The target here is an IS110 family transposase from Corynebacterium, an enzyme that moves a mobile DNA element; the stretch modelled may be only one domain of it. The binder is an antibody Fv, a heavy-chain and a light-chain variable domain, and residues are numbered sequentially along each chain.

Target sequence: MAYDFVIGMDVGKYFHHACVLDPQGRQVLSKRINQHEGSLRKIFGKFLTSDAEVLVVVDQPNNIGRLTVTVAQAIGADVRYLPGL

Starting design: VH: QVQLQQSGPGLVKPSGTLSLTCAVSGASISDLRGLSWVRQSPGRGLEWIGGIGRRGNLLYSPSLKSRVTMSVDQPKNQFSLHLTSVTAADTAVYYCARAYLGSYYWGQGTLVTVSS VL: DIQLTQSPSSLSVSVGDRVTITCRASQAIDTFIAWYQQKPGKAPKLLLYADTMLESGVPSRFSGSGSGTDFTLTISSLQPEDFATYYCQHKDDRTFFGGGTKVEIK

Co-folded model of the target and the binder:
């Protein structure tokens, strides 16, 4: 299963750090994202066009990371946990 | 490598139907992220006509929706455009384009002239 | 609908010049801007995708920048093969193109 974009999320209580890689592994974007559904939908939606497959990788999927996981799944991204991002 | 090859008549009479075909090689259309038709004229520049998304859904430009249809022939791996009731304003170069990462890779283009 | 306004519509420049082309959206772009080069009689050729990423085979003298409503294509040192028309493009469910910028020899 090949992904067009991989979004690595370093999740935090008040904000997150997002790093996005293209299919060649090049960094497309590195950005601080508020812990807010609208902000998460905006950043994930930028990469979840009708023509792209997106993987969101979180360092904490439960508790602090639950909003991030829930939003990513709701808009159609695959989600994986990667400890020690 | 995915390639797009366009075919169809370059001259259409007013009130007739413009019909073009885009043959896809190197991948099945069902594996692509989407296909579109785009036209280009001196008066209106580049104009998106419509397309098919990765889920097979058809979308048309609102300004052309009443006159345009698109279809996929899966056995032939071809994507077709039909634009009815044409006028001189429909004279343009027509491109088939495949979507990838919010961008397009383009076919060679077909000049279609609407003239008596 | 989103309108993309390119400026300038044309410019006269010399080989070696730094060229800057802007694309302004009528509302904030939530997806990507792409940039294309088109020479007479040819289909548009993808230069940049995902706002700033160079397509394979495109020289490093091309670069993209911007966010929100304002986006820029830059050619750091114009070469003879760069005389062409350049277009910006935004795609979500529908697709919108800028009006183009013609880069001509002075």
């Amino acid at each position: 299963m090949a992904y067009d974009f991989v979004i690595g999320m370093d999740v935090g209580k008040y904000f997150h750090h997002a790093c996005v890689l293209d299919p060649q592994g090049r960094q497309v974007l590195s950005k601080r994202i508020n812990q807010h559904e609208g902000s998460l939908r905006k950043i994930f939606g930028k990469f979840l066009t009708s023509d792209a497959e997106v993987l969101v990788v979180v360092d904490q999927p439960n508790n602090i990371g639950r909003l991030t996981v829930t939003v990513a799944q709701a808009i159609g991204a695959d989600v994986r946990y990667l400890p020690g991002l | 490598q995915v390639q797009l090859q366009q075919s169809g008549p370059g001259l259409v009479k007013p009130s007739g139907t413009l019909s073009l075909t885009c043959a896809v090689s190197g991948a099945s259309i069902s594996d692509l992220r989407g296909l579109s038709w785009v036209r280009q004229s001196p008066g209106r520049g580049l104009e998106w006509i419509g397309g098919i998304g990765r889920r097979g859904n058809l979308l048309y430009s609102p300004s052309l929706k009443s006159r345009v249809t698109m279809s996929v022939d899966q056995p032939k791996n071809q994507f077709s455009l039909h634009l009815t009731s044409v006028t001189a304003a429909d004279t343009a170069v027509y491109y088939c384009a495949r979507a990838y990462l919010g961008s397009y890779y383009w076919g060679q283009g077909t000049l279609v002239t609407v003239s008596s | 609908d989103i309108q993309l306004t390119q400026s300038p519509s044309s410019l006269s420049v010399s080989v070696g010049d730094r060229v800057t082309i802007t694309c302004r959206a009528s509302q904030a772009i939530d997806t990507f801007i792409a940039w294309y080069q088109q020479k007479p009689g040819k289909a548009p050729k993808l230069l940049l995708y995902a706002d700033t990423m160079l397509e394979s085979g495109v020289p490093s003298r091309f670069s993209g920048s911007g966010s929100g409503t304002d986006f820029t294509l830059t050619i750091s040192s114009l070469q003879p093969e760069d005389f062409a028309t350049y277009y910006c493009q935004h795609k979500d469910d529908r697709t919108f193109f800028g009006g183009g910028t013609k880069v001509e020899i002075k």

Everything said here about structure and binding is a likely but unverified prediction from a structural model, not a measurement.

In the starting model, both chains share a patch of the target that is rich in charge. On the heavy-chain side, Arg33 in CDR-H1 forms salt bridges with the target's Asp4 and Glu53. In CDR-H3, Tyr100 hydrogen-bonds to target Asp4, while Leu101 rests against target Asp4, Phe5 and Pro23 and makes a backbone hydrogen bond to target Asp51. On the light-chain side, Phe32 in CDR-L1 covers target Phe5, Lys46 and Phe47, and Thr31 beside it makes a backbone hydrogen bond to target Lys46. The framework residue Tyr49 hydrogen-bonds to target Asp22, Gln24 and Arg26. In CDR-L2, Asp51 pairs with target Lys46, Met53 lies against target Arg26 and Val28, and Leu54 makes a backbone hydrogen bond to target Arg26. This is the first working design, and each variant below is compared with the working design of its moment.

The heavy-chain p.Ala99Gly variant, set against the working design, is predicted to be a roughly equivalent binder of the target. Ala99 sits early in CDR-H3 and makes only marginal contact with target Asp51; Gly99 makes no steady contact at all. The mutation removes a single methyl group, so there is probably little to lose. The working design stays as it was.

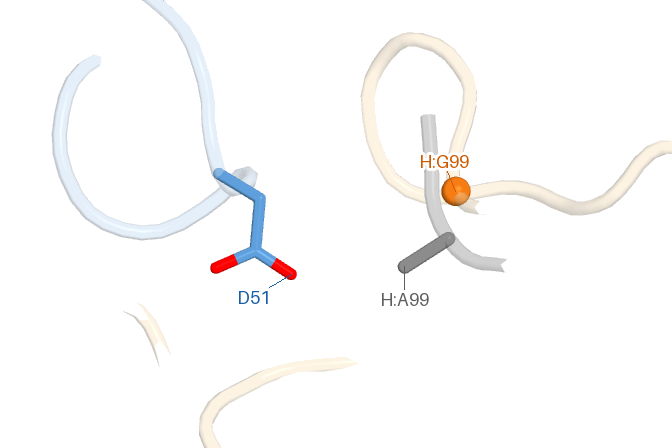
Close-up of heavy-chain p.Ala99Gly, with the old side chain in gray, the new one in orange and the target's Asp51 in blue. Here and below, any dashes link polar atoms that lie close in one sampled model; the text follows the consensus of the predictions, so the two can differ.

The heavy-chain p.Arg33Glu mutation is predicted to compromise affinity for the target severely. Arg33, in CDR-H1, is the positive charge that pairs with target Asp4 and Glu53. With Glu33 the model finds no reliable placement of the binder, so no new contacts can be read. The likely reason is charge: a negative side chain replaces a positive one in front of two acidic residues. The mutation is dropped.

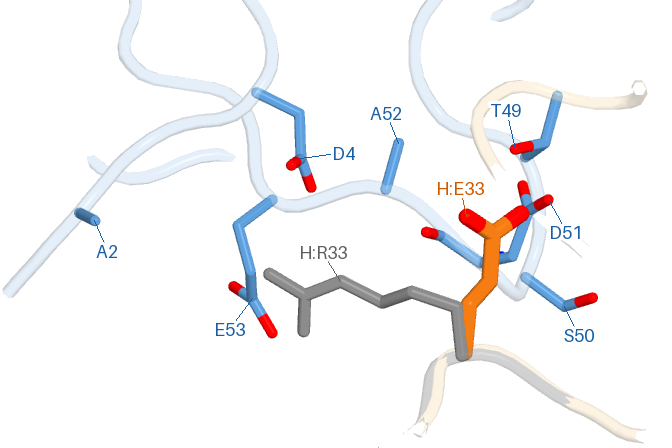
Heavy-chain p.Arg33Glu laid onto the earlier design's pose, with target residues including Asp4, Asp51 and Glu53.

Predicted affinity for the target after light-chain p.Tyr49Trp: reduced. Tyr49 is a framework residue next to CDR-L2, and it hydrogen-bonds to target Asp22, Gln24 and Arg26. The variant has no dependable modelled interface, so what Trp49 does there is unknown. Tryptophan keeps the aromatic character but is bulkier and lacks tyrosine's hydroxyl, which may be what this polar spot misses. The working design keeps Tyr49.

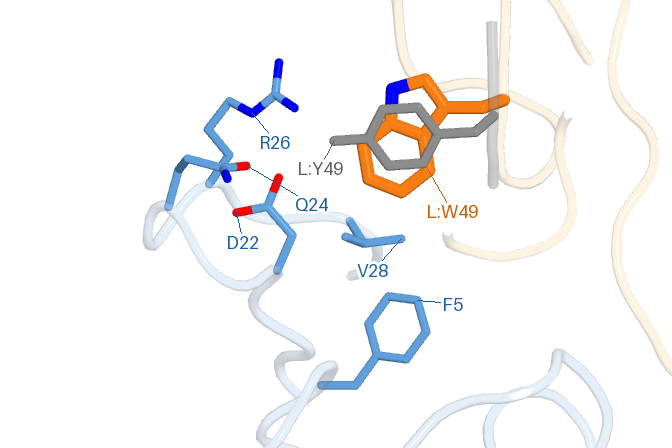
Close-up of light-chain p.Tyr49Trp, with target residues including Asp22, Gln24 and Arg26.

Predicted binding after heavy-chain p.Tyr104Trp is far better than that of the working design. Yet residue 104, late in CDR-H3, has no steady contact with the target either as tyrosine or as tryptophan. What changes is elsewhere: heavy-chain Arg33 now also hydrogen-bonds to the backbone of target Ala2 and lies against target Asp4. The larger aromatic ring may support the loops from within the antibody, but the contacts do not show this directly. The mutation is carried forward, and Trp104 is part of the new working design.

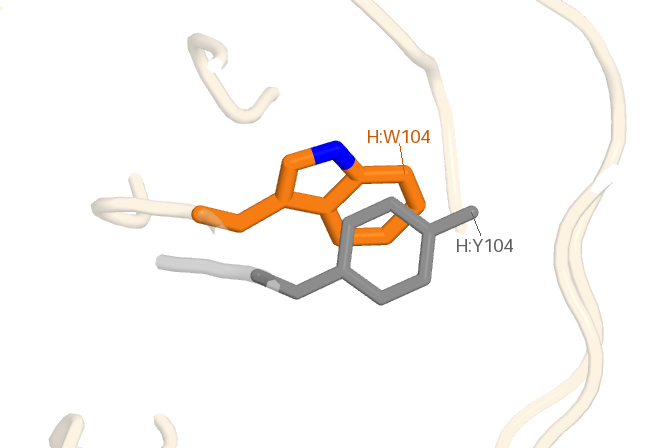
Close-up of heavy-chain p.Tyr104Trp, where no target residue is close enough to be drawn.

The light-chain p.Thr31Asp variant, set against the working design, is predicted to be a far weaker binder of the target. In the working design, Thr31 in CDR-L1 makes a backbone hydrogen bond to target Lys46 and its side chain rests on target Thr49. Asp31 keeps the backbone bond but loses the contact with Thr49. That loss probably matters, though it hardly accounts for so large a drop, especially as a negative charge near a lysine might be expected to help. Thr31 stays.

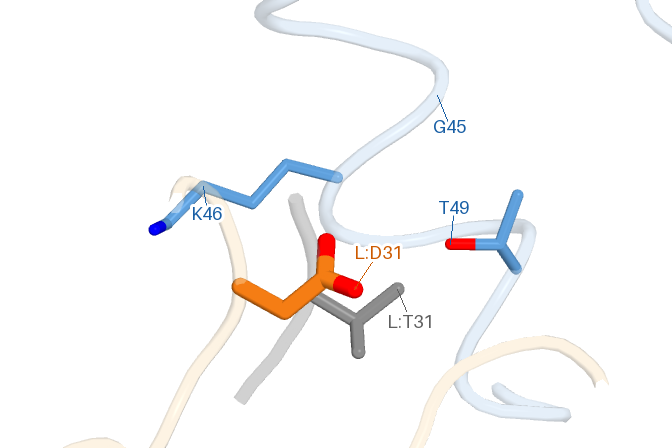
Close-up of light-chain p.Thr31Asp, with the target's Gly45, Lys46 and Thr49.

The heavy-chain p.Gly102Arg mutation is predicted to compromise affinity for the target severely. Gly102, in CDR-H3, only grazes target Ser50. Arg102 gains what looks like a good set of contacts, a salt bridge with target Asp4 and packing against target Pro23. In exchange, heavy-chain Arg54 loses its packing on target Asp51, and heavy-chain Leu101 loses its packing on target Asp4. A long side chain where there was none probably displaces its neighbors, and the new salt bridge does not make up for it. The working design keeps Gly102.

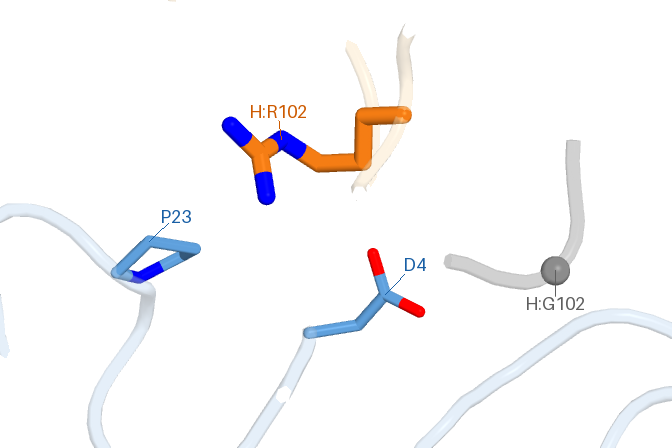
Heavy-chain p.Gly102Arg, with the old binder laid onto the new pose and the target's Asp4 and Pro23 drawn.

Predicted affinity for the target after light-chain p.Met53Ile: strongly reduced. Met53, in CDR-L2, lies along target Arg26, Gln27 and Val28. Ile53 is still hydrophobic but touches only Val28. Isoleucine is shorter than methionine, and it probably cannot cover the same stretch of target surface. Met53 stays.

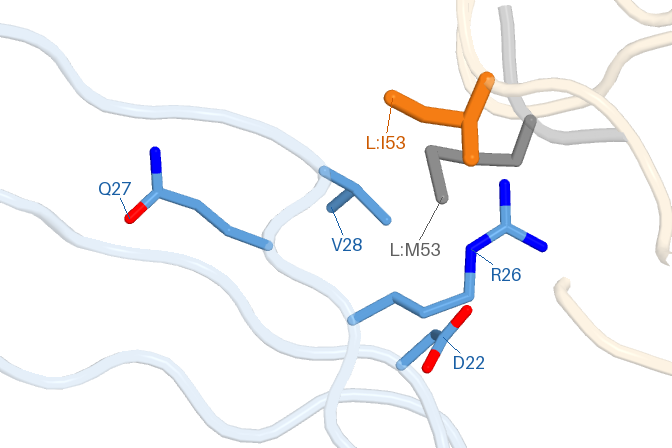
Close-up of light-chain p.Met53Ile, with the target's Asp22, Arg26, Gln27 and Val28.

Predicted binding after heavy-chain p.Gly102Asp is far worse than that of the working design. This is the CDR-H3 glycine again, with its slight contact to target Ser50. The Asp102 variant has no reliable modelled placement on the target, so the cause cannot be read from contacts. As with arginine at this position, the simplest inference is that there is little room for a side chain here, whichever charge it carries. Gly102 remains in the working design.

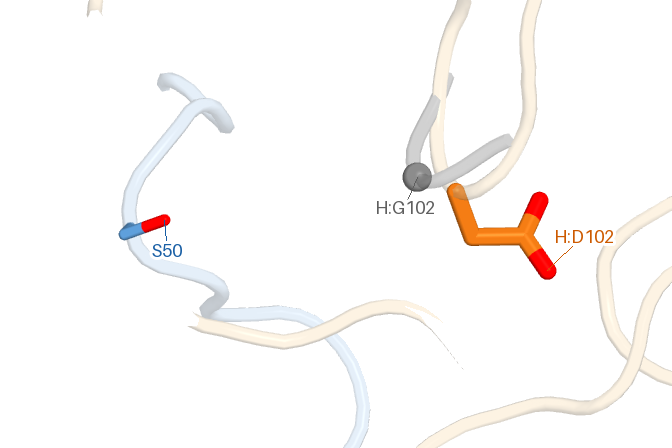
Close-up of heavy-chain p.Gly102Asp, with the target's Ser50.

The light-chain p.Asp30Thr variant, set against the working design, is predicted to be a roughly equivalent binder of the target. Residue 30, in CDR-L1, sits at the edge of the interface and has only marginal contact with target Lys46 before and after the mutation. Elsewhere, heavy-chain Arg54 gains contacts with target Thr49 and Ser50, while light-chain Phe32 gives up its packing on target Lys46. Neither shift goes with a clear change in predicted binding, so an edge position like this one probably carries little of it. The mutation is not adopted.

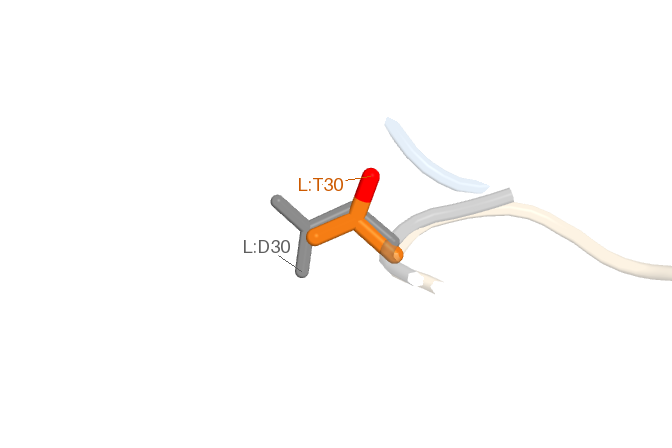
Close-up of light-chain p.Asp30Thr, where no target residue is close enough to be drawn.

The heavy-chain p.Ala99Tyr mutation is predicted to compromise affinity for the target severely. Ala99 again starts from a marginal contact with target Asp51. With Tyr99 the model no longer settles on a dependable complex. Removing the methyl group at this position changes little, whereas adding a large ring is costly, which suggests a tight space that tolerates only small residues. Ala99 stays.

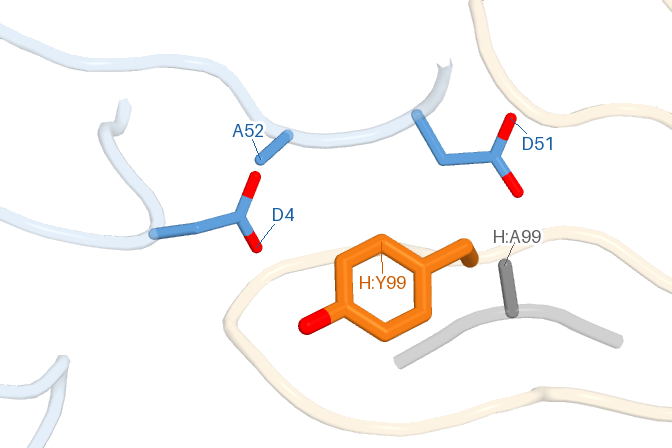
Close-up of heavy-chain p.Ala99Tyr, with the target's Asp4, Asp51 and Ala52.

Predicted affinity for the target after heavy-chain p.Arg33Glu, now tried in the working design with Trp104: strongly reduced. Here Arg33 has more to lose than in the starting design, because it hydrogen-bonds to the backbone of target Ala2 as well as engaging target Asp4 and Glu53. Glu33 again leaves the model without a trustworthy interface. Like charges facing each other remain the likely explanation, and Trp104 does not rescue the mutation. Arg33 is kept.

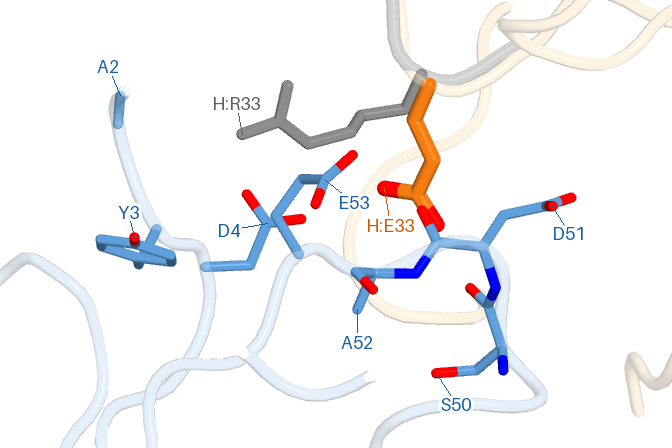
Heavy-chain p.Arg33Glu laid onto the earlier design's pose, with target residues including Ala2, Asp4 and Glu53.

Predicted binding after light-chain p.Thr31Val is worse than that of the working design. Valine is close to threonine in size but has no hydroxyl. In the model, the backbone hydrogen bond to target Lys46 disappears, and the packing on target Thr49 shrinks to a slight touch. Asp31 also loses the Thr49 contact, so that contact probably matters at this position. The working design keeps Thr31.

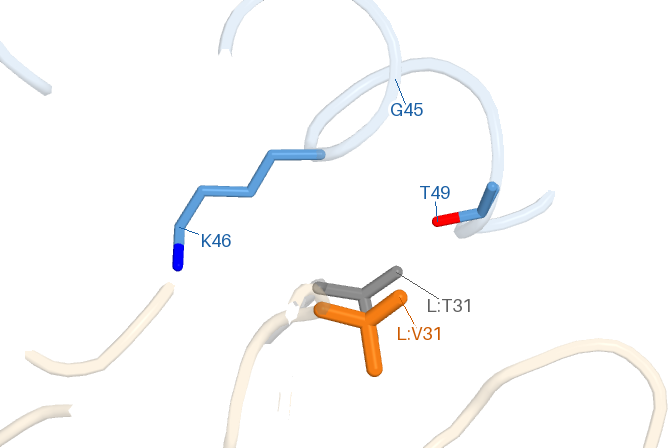
Close-up of light-chain p.Thr31Val, with the target's Gly45, Lys46 and Thr49.

The heavy-chain p.Arg33His variant, set against the working design, is predicted to be a stronger binder of the target. His33 gives up the salt bridge with target Asp4 but hydrogen-bonds to that residue instead. It keeps the hydrogen bond to the backbone of target Ala2, and it packs on Ala2, Asp4 and Glu53. Heavy-chain Arg54 gains contacts with target Leu48, Thr49 and Ser50, though some packing by Arg54, Leu101 and light-chain Phe32 is lost. Histidine is probably favored as a smaller polar residue that suits the acidic surroundings without glutamate's negative charge; why it surpasses arginine is less clear from the contacts. His33 joins Trp104 in the working design.

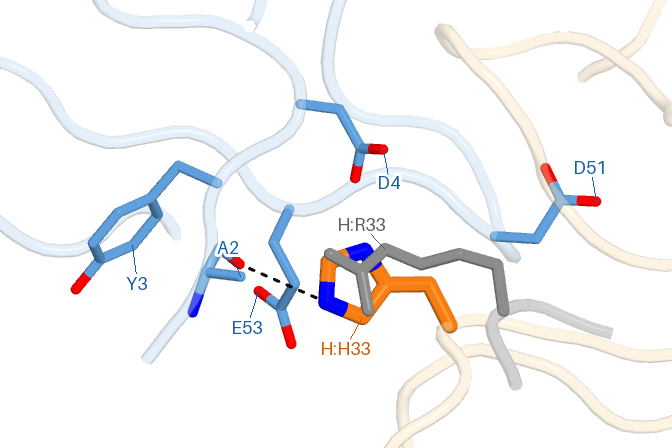
Close-up of heavy-chain p.Arg33His, with target residues including Ala2, Asp4 and Glu53.

The light-chain p.Tyr49Glu mutation is predicted to compromise affinity for the target severely. In the current working design, Tyr49 hydrogen-bonds to target Asp22 and Arg26. Glu49 gives no reliable modelled interface. It lacks the tyrosine hydroxyl, as tryptophan does, and it also places a negative charge near target Asp22, which probably outweighs any attraction to Arg26. Tyr49 stays.

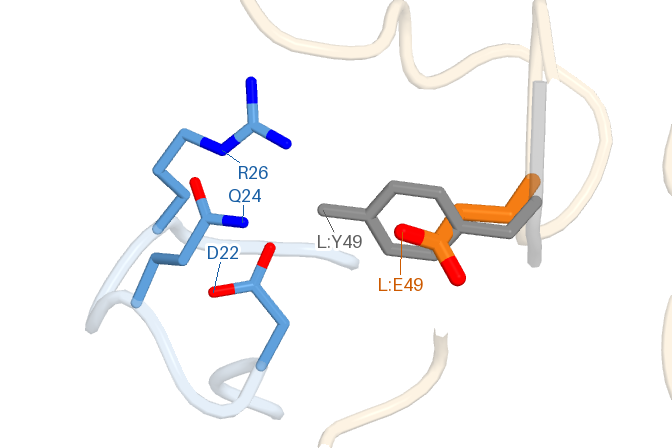
Light-chain p.Tyr49Glu laid onto the earlier design's pose, with the target's Asp22, Gln24 and Arg26.

Predicted affinity for the target after heavy-chain p.Gly34Glu: strongly reduced. Gly34 lies in CDR-H1, next to His33, and only skims target Asp51. No dependable placement of the Glu34 variant emerges. The mutation adds both bulk and a negative charge close to an acidic residue, and either could be responsible. The working design keeps Gly34.

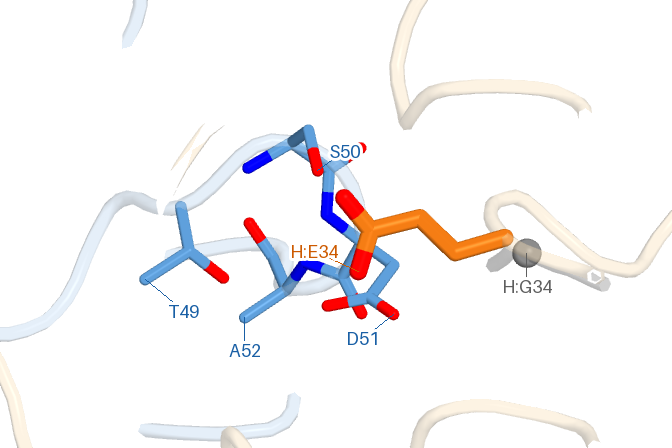
Heavy-chain p.Gly34Glu laid onto the earlier design's pose, with the target's Thr49, Ser50, Asp51 and Ala52.

Predicted binding after light-chain p.Phe32Tyr is roughly on par with that of the working design. Phe32, in CDR-L1, packs on target Phe5 and Phe47. Tyr32 keeps both of those contacts and adds target Lys46 and Thr49, yet the extra contacts bring no clear predicted gain. The shared aromatic ring is probably what counts, with the added hydroxyl close to neutral. Phe32 is retained.

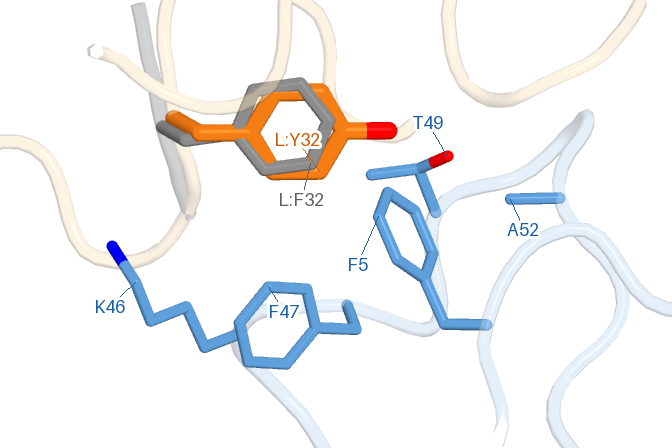
Close-up of light-chain p.Phe32Tyr, with target residues including Phe5, Lys46, Phe47 and Thr49.

The heavy-chain p.Leu101Arg variant, set against the working design, is predicted to be a stronger binder of the target. By this stage Leu101, in CDR-H3, packs only on target Pro23. Arg101 keeps that contact and adds a salt bridge with target Asp22, a hydrogen bond to target Gln24 and a backbone hydrogen bond to target Asp4. Heavy-chain Tyr100 also shifts its contacts to target Pro23 and Gln24. The gain probably comes from placing a positive charge beside Asp22, and it seems to outweigh the nearness of target Arg26, which carries the same charge. The mutation is carried forward.

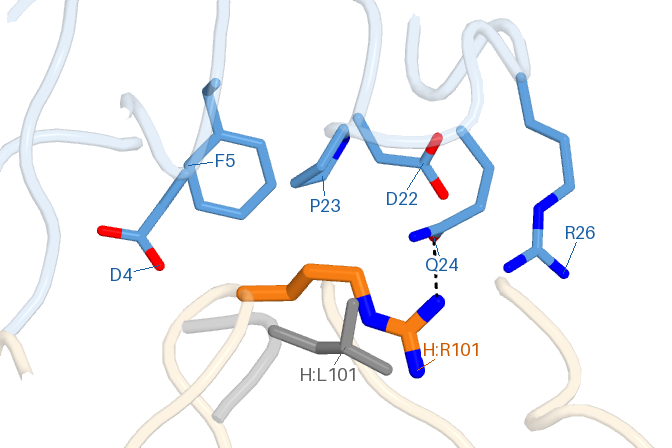
Close-up of heavy-chain p.Leu101Arg, with target residues including Asp22, Pro23, Gln24 and Arg26.

This last variant is the best design overall. It carries heavy-chain His33, Arg101 and Trp104, and it is predicted to bind far better than the starting design.

Final design: VH: QVQLQQSGPGLVKPSGTLSLTCAVSGASISDLHGLSWVRQSPGRGLEWIGGIGRRGNLLYSPSLKSRVTMSVDQPKNQFSLHLTSVTAADTAVYYCARAYRGSWYWGQGTLVTVSS VL: DIQLTQSPSSLSVSVGDRVTITCRASQAIDTFIAWYQQKPGKAPKLLLYADTMLESGVPSRFSGSGSGTDFTLTISSLQPEDFATYYCQHKDDRTFFGGGTKVEIK

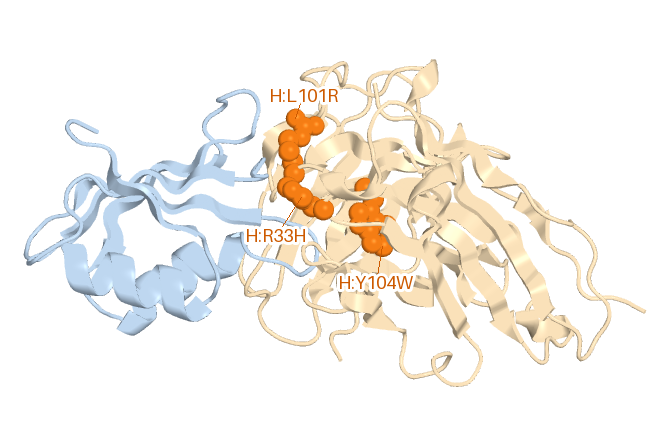
The whole final complex, with the target in pale blue, the binder in pale orange and the side chains that differ from the start shown as orange spheres.

What the predictions favor against this target is, first, respect for its acidic residues. Heavy-chain position 33 faces target Asp4 and Glu53 and wants a side chain that can hydrogen-bond without carrying a negative charge: histidine is predicted best, arginine is workable, and glutamate fails in both designs where it is tried. Heavy-chain position 101 benefits from arginine, which reaches target Asp22 and Gln24. A positive charge is not helpful everywhere, though, since arginine at position 102 makes its own salt bridge and still comes out far worse.

Heavy-chain position 104 favors tryptophan over tyrosine by a wide margin. The reason remains open: no direct contact appears when the mutation is introduced, although the final model does show Trp104 hydrogen-bonding to target Asp51.

Close to the target, some heavy-chain positions need to stay small. Position 99 accepts alanine or glycine but not tyrosine, and glycine is the safer choice at 102 and, from a single mutation, at 34.

The light chain mostly rewards leaving its contacts alone. Position 49 wants tyrosine, for its hydrogen bonds to target Asp22 and Arg26. Position 53 wants the length of methionine, and position 31 wants threonine, which touches target Thr49. Position 32 wants an aromatic ring against target Phe5 and Phe47, and either phenylalanine or tyrosine will serve. Position 30 appears to matter little.

Several other contacts in the final model look important but are never varied, so their value is an expectation only. Heavy-chain Arg54 and Arg55 form salt bridges with target Glu53, light-chain Asp51 pairs with target Lys46, and light-chain Lys91 pairs with target Asp51. All follow the same theme of opposite charges meeting, and it seems prudent to preserve them.